# Substitutions in a minibinder against a Catenibacterium DUF4143 protein

The target is a DUF4143 domain-containing protein from Catenibacterium, possibly a single domain of it.

Target sequence: MPEAVQHFVSHHSYDEVRNIQKRILLDYEHDFTCPKISKVWNSIPIQISNNTYEGKRGKGFDVAVMWLADCGLIYIVNRVRQVKAPLKIHEDFNTFQLYLLDIGLLGCIAKLDEHTLSKQYICQQLMATEHVSIYCTDDTDFLIEKEDGIIPISAQKTL

Starting minibinder: SEQKELFREFFIDFIGAAQNGEPSDKPDELFDRMEQLYANEPDVRKKIKKARKRFKKAMKKASPEEKAKIFSDQALEMMDIMIDHDN

Structure prediction before any mutation:
């Protein structure tokens, strides 16, 4: 049904289709070199854009995530199951989100919408200023715990 | 570590060049520093030298549109070399 397929594709932005195609090509090119690290790096923009989670996958993937975080190239934001102090004991260690060090690095990989760029910008500013662990939930982009309580921070949607 | 700090500098410089469409002023300096850092590990240094040769050949033949991909591919290749060594 070619017309039905063309109609479905016409409801997606050209940039979104192009980003998916770019990711497929990058995954193919890395099958024979060391795709685990490159796959983590290239997955971050789409993960932020779709507000999805990463999870532990096995030794190679988990090592790559920690290596990149240790280098200071990515941030890890762990999910909490309850918005209740202290947030650390409510951590879901198998569920997290990844962010890049800098918004400029994100732009190298893909053209992203304003909301996604705002999430990245907020994360890197919080990591630079708060010096405490930063968490997330399904409904809240970022949570930080201060003396006065838990502060939710989310990127604004479009004006 | 010193290795991760130098790699971070390498990676950010090459990805930045890919994003801006202009080459870094420092690609030879960064490769020299990477090779020197691994002077006592011939297998790693050899991989870095081969990557450097491929990069130089690709850049000589590249159109302006192709240069951004060559820079980003080099950053990712160096990342793979470094992770394979540490693991």

Every structure and binding outcome here is predicted by computation, and none is measured.

## R8->D and I15->T

The R8->D, I15->T variant is predicted to bind far worse than the parent (the best design so far, here the starting sequence). In binder helix 1, R8 hydrogen-bonds to the backbone of target C71, and I15 packs against target L105. Aspartate is short and cannot donate that bond, while threonine offers less nonpolar surface. Either could hurt, but the variant has no reliable pose to inspect.

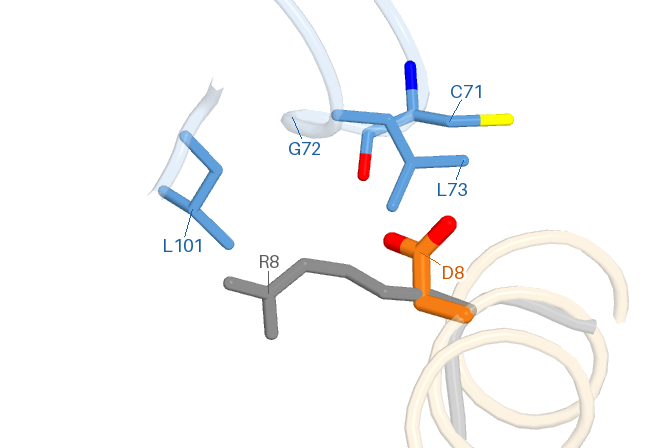
R8->D laid onto the parent's pose near target C71, G72 and L73, with the old side chain gray, the new one orange and target residues blue. These views use one predicted model apiece and draw its polar contacts as dashes; the text counts only contacts that most of the models share.

## F11->N and I83->T

There is reason to expect that F11->N with I83->T makes binding much weaker. F11 lies against target W41 and L73, and I83, in helix 4, against target I37 and W67. No dependable complex emerges, plausibly because smaller, polar side chains cover these hydrophobic residues poorly.

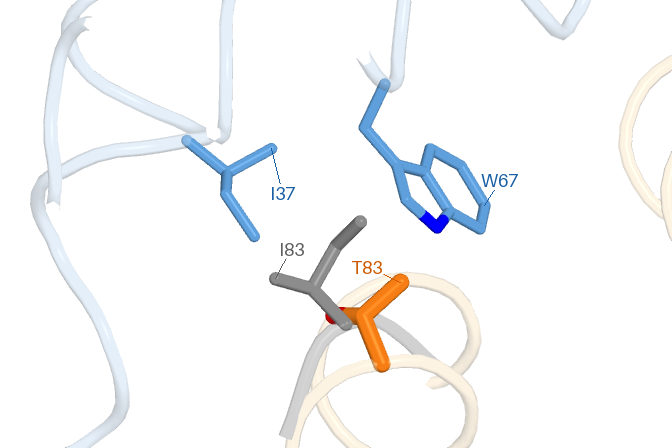
I83->T laid onto the parent's pose beside target I37 and W67.

## D80->S and D86->N

Following D80->S and D86->N, the target is expected to be bound less well. In helix 4, D80 grazes target I37 and S38, and D86 hydrogen-bonds to target W67. Both substitutions remove a negative charge, but the resulting pose is too uncertain to explain the decline.

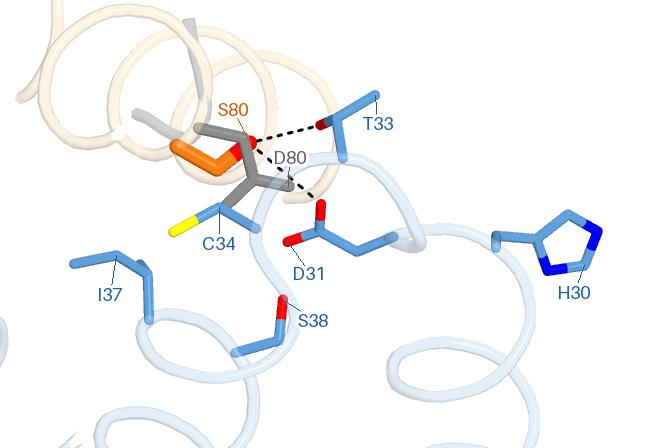
D80->S with target residues including C34, I37 and S38.

## K69->H and M79->V

The K69->H, M79->V variant is predicted to bind worse. K69 has no consistent contact with the target, whereas M79, further along helix 4, packs against target I37 and L68. Valine reaches less far and suits helices less well, making it the likelier cause, though no trustworthy pose confirms this.

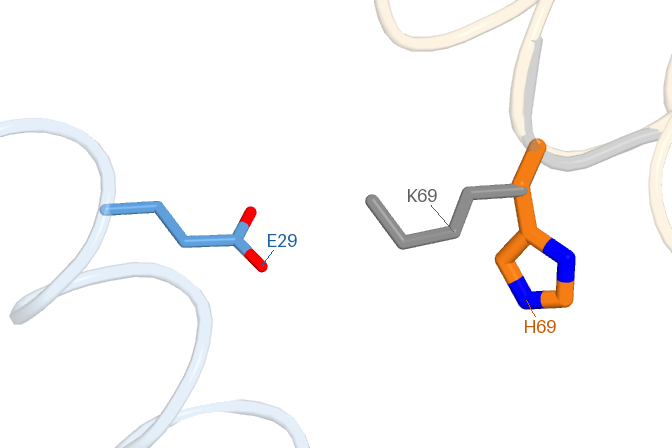
K69->H laid onto the parent's pose, with target E29.

## L76->Y

L76->Y is expected to make binding neither stronger nor weaker. The helix 4 leucine only brushes target S38 and W41, while tyrosine packs against both and hydrogen-bonds to W41. However, the pose shifts and binder R8 loses its bond to target C71, perhaps canceling the gain. The parent stays.

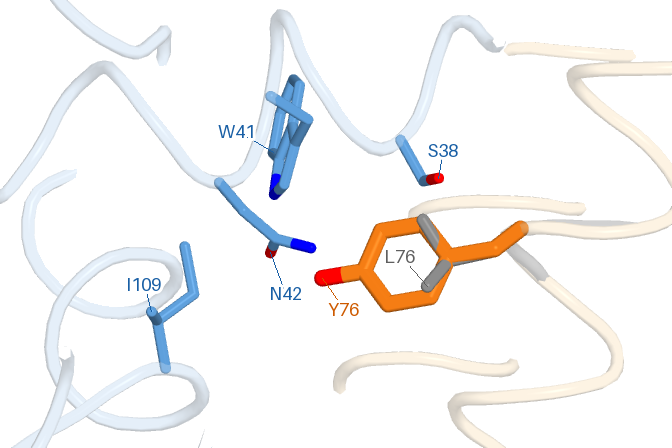
L76->Y near target S38, W41 and N42, with the old binder laid onto the new pose.

## R8->Y and D80->Y

With R8->Y and D80->Y, predicted binding falls far below the parent's, and the binder finds no convincing placement. Tyrosine may be unable to reach the backbone of target C71 as the flexible R8 does. A ring at binder position 80 could also crowd target I37 and S38.

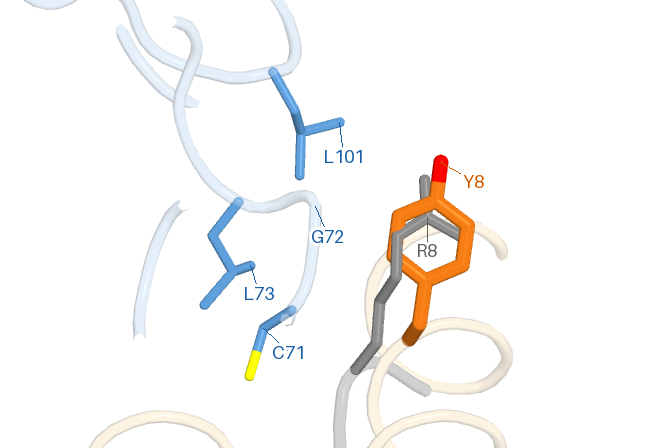
R8->Y with target C71, G72, L73 and L101.

## K4->L and M82->Q

The K4->L, M82->Q variant binds far worse in the prediction, with no credible pose. In helix 1, K4 packs against target W67 and C71 and forms a salt bridge with target D70. M82 meets the same tryptophan from helix 4. Leucine gives up the charge pairing and glutamine puts a polar group by the ring, so both may contribute.

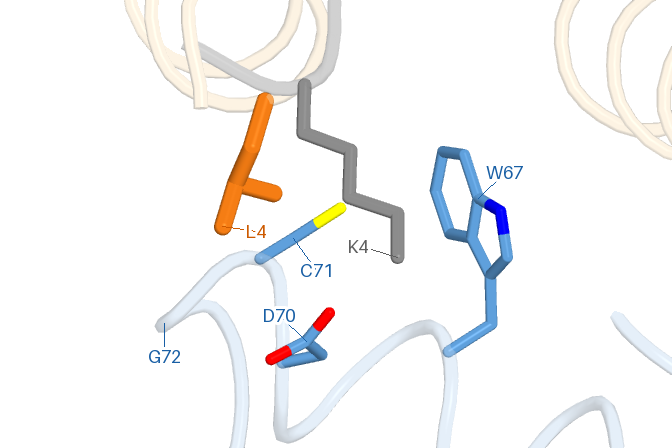
K4->L laid onto the parent's pose near target W67, D70 and C71.

## I15->M

There is reason to expect that I15->M makes binding stronger. Methionine keeps isoleucine's contact with target L105, while the pose shifts and binder M79 gains packing against target W41. A flexible, unbranched side chain may let the helices settle more snugly. This design becomes the parent.

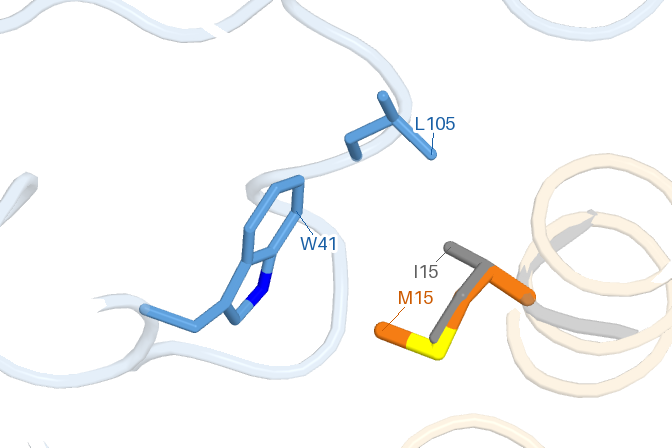
I15->M near target W41 and L105, with the old binder laid onto the new pose.

## D84->E

Following D84->E, the target is predicted to be bound about as well as by the parent. D84, in helix 4, forms a salt bridge with target K36, whereas glutamate makes no lasting contact. The bridge apparently contributes little, as is common for charge pairs exposed to water. D84 is retained.

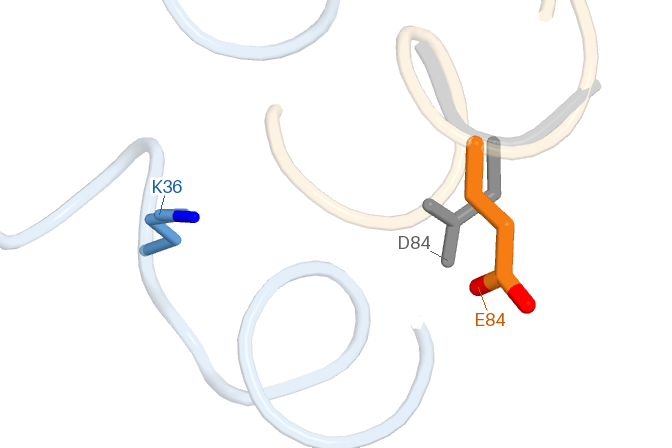
D84->E with target K36.

## Q19->A and L76->F

The Q19->A, L76->F variant is predicted to bind better. Q19, in helix 1, packs against target G104 and hydrogen-bonds to its backbone, while alanine rests on target L105. Phenylalanine keeps L76's packing on target S38 and W41 and adds target I37.

As the pose shifts, binder M15 leaves target L105 and binder M79 leaves target W41. The new nonpolar contacts may outweigh these losses, though neither substitution can be credited alone. Both carry forward.

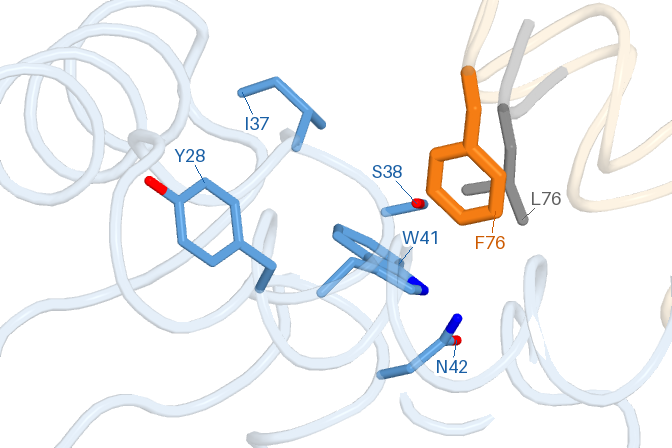
L76->F with target I37, S38, W41 and N42.

## K4->M and A19->H

Together, K4->M and A19->H are expected to weaken binding. Methionine preserves K4's packing on target W67, D70 and C71 but loses the salt bridge. Histidine touches target G107 instead of L105. Binder F7 gains contact with target C71, apparently too little to offset the lost charge pair, the altered fit at position 19, or both.

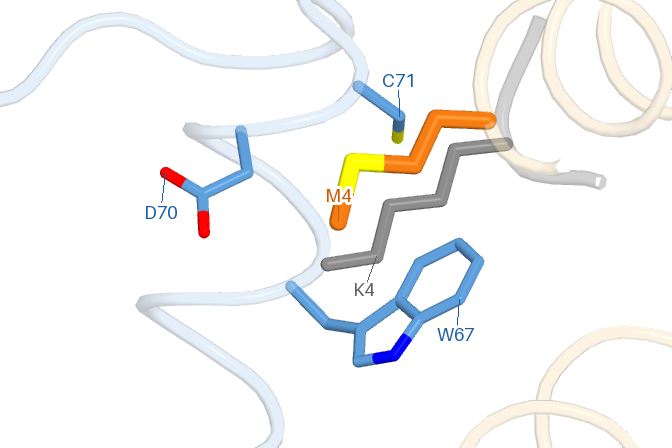
K4->M with target W67, D70 and C71.

## I83->Q

Following I83->Q, modelled binding is weaker than the parent's. Isoleucine packs against target I37 and W67, but glutamine keeps only I37. Although binder F7 again picks up target C71, this isolated substitution suggests that nonpolar cover of the tryptophan matters more.

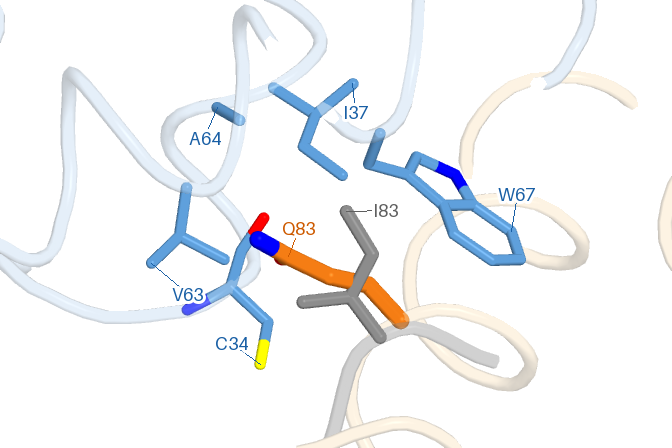
I83->Q with target I37, V63, A64 and W67.

## K4->L and F7->Y

The K4->L, F7->Y variant is predicted to bind far worse, and its placement is unresolved. Leucine again removes the charge that pairs with target D70. F7, in helix 1, packs against target W67 and L73, where an added hydroxyl might be buried without a partner.

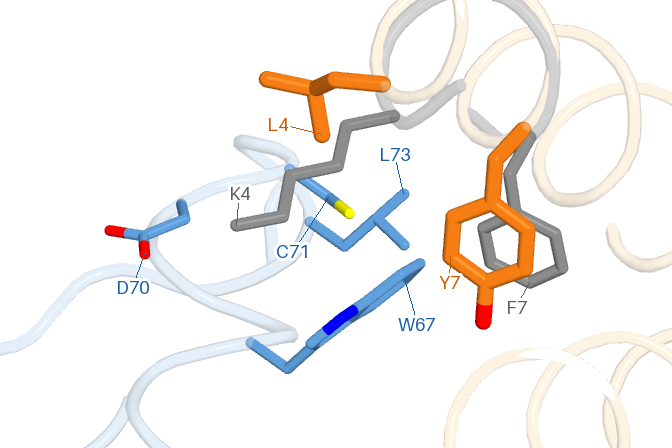
K4->L and F7->Y laid onto the parent's pose near target W67, D70, C71 and L73.

## K4->L and F76->E

There is reason to expect that K4->L with F76->E makes binding much weaker. Besides removing K4's charge, this design puts a carboxylate where F76 covers target I37, S38 and W41. Burying a charge there would probably be costly, but no reliable pose is available to check.

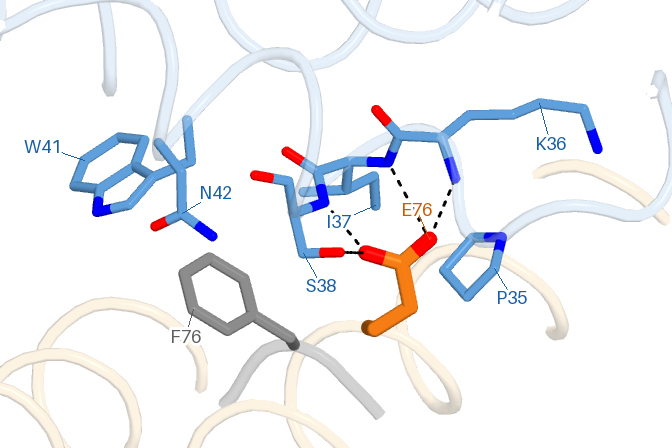
F76->E with target residues including I37, S38 and W41.

## S72->Q and D86->I

Following S72->Q and D86->I, the target is predicted to be bound far better than by the parent. Neither serine nor glutamine at position 72, in helix 4, touches the target consistently. I86 gives up the hydrogen bond to target W67 and just grazes target V63. Binder K4 and M79 also lose packing on target C71 and L68, respectively.

These contacts do not explain the gain. Glutamine might stabilize the helix, or isoleucine might suit the nonpolar surroundings better than aspartate. Both substitutions enter the parent.

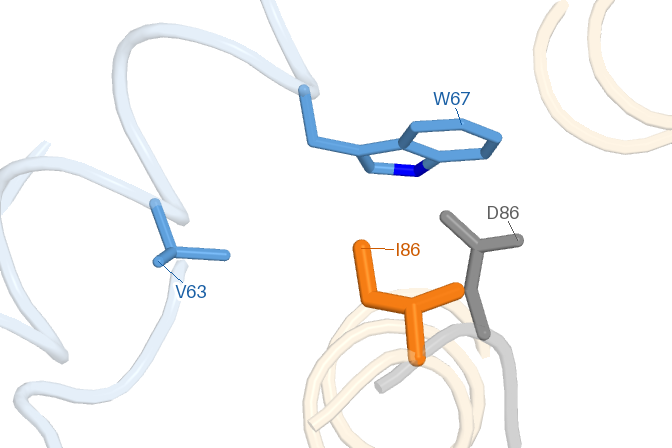
D86->I with target V63 and W67.

## R8->Y and M82->W

The R8->Y, M82->W variant is predicted to bind far worse and yields no dependable complex. The parent's R8 packs on target C71 and hydrogen-bonds to the backbone of both C71 and G72, which tyrosine is unlikely to match. Tryptophan may also be too bulky where M82 meets target W67.

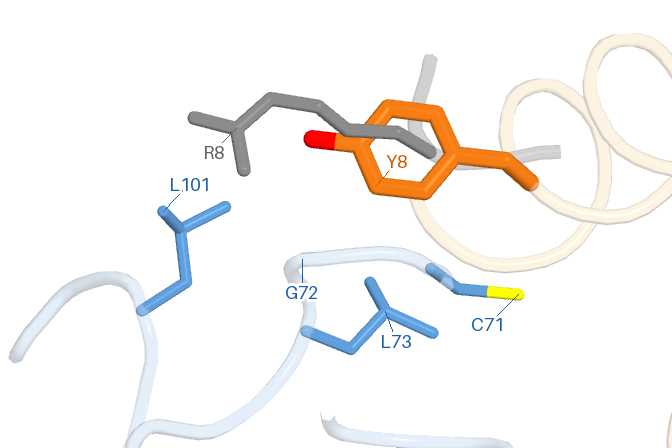
R8->Y beside target C71, G72, L73 and L101.

## R8->N and A19->V

R8->N with A19->V is expected to make binding much weaker. Asparagine still bonds to the backbone of target C71, but loses the packing there and the bond to target G72. Valine touches target G107 as well as L105, while binder M15 loses a contact it now has with target W41. Shorter reach at position 8 or extra bulk at 19 could be responsible, and neither substitution is kept.

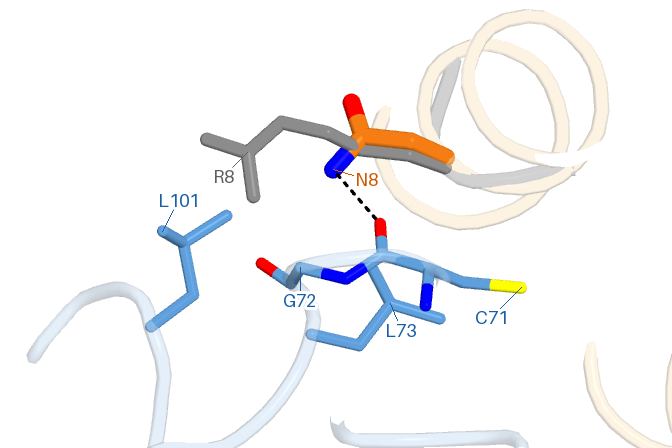
R8->N near target C71, G72 and L73, with the old binder laid onto the new pose.

## The best design

The best design carries I15->M, Q19->A, S72->Q, L76->F and D86->I. It has a confidently modelled interface and is predicted to bind far better than the starting sequence.

Final sequence: SEQKELFREFFIDFMGAAANGEPSDKPDELFDRMEQLYANEPDVRKKIKKARKRFKKAMKKASPEEKAKIFQDQAFEMMDIMIDHIN

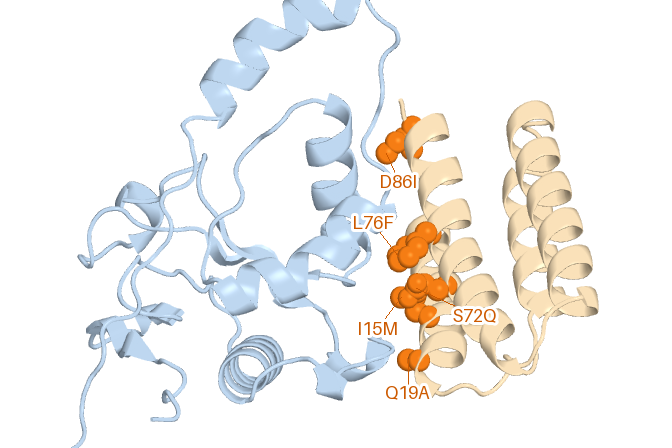
The whole final complex, with the target pale blue, the binder pale orange and side chains that differ from the start as orange spheres.

## What the predictions favor

The predictions favor hydrophobic packing from binder helices 1 and 4 around target I37, W41, W67 and L73. Binder F7, M79, M82 and I83 cover target W67, with the clearest case for a nonpolar side chain at 83. Binder F11, M15 and F76 cover target W41, and binder I12 meets target L73 and L101. Flexible methionine is preferred to isoleucine at 15, and small alanine at 19 fits against target L105.

Long, positively charged side chains appear to suit binder positions 4 and 8, with lysine beside target D70 and arginine reaching the backbone of target C71 and G72. Every design replacing either fares worse, though always alongside another substitution. Q72 and I86 are favored as a pair, while the salt bridge from binder D84 and the hydrogen bond from binder D86 look dispensable.

The predictions argue against adding polar groups or charge to the hydrophobic core of the interface and, more tentatively, against enlarging A19. A new contact is best judged alongside whatever the rest of the interface gives up for it.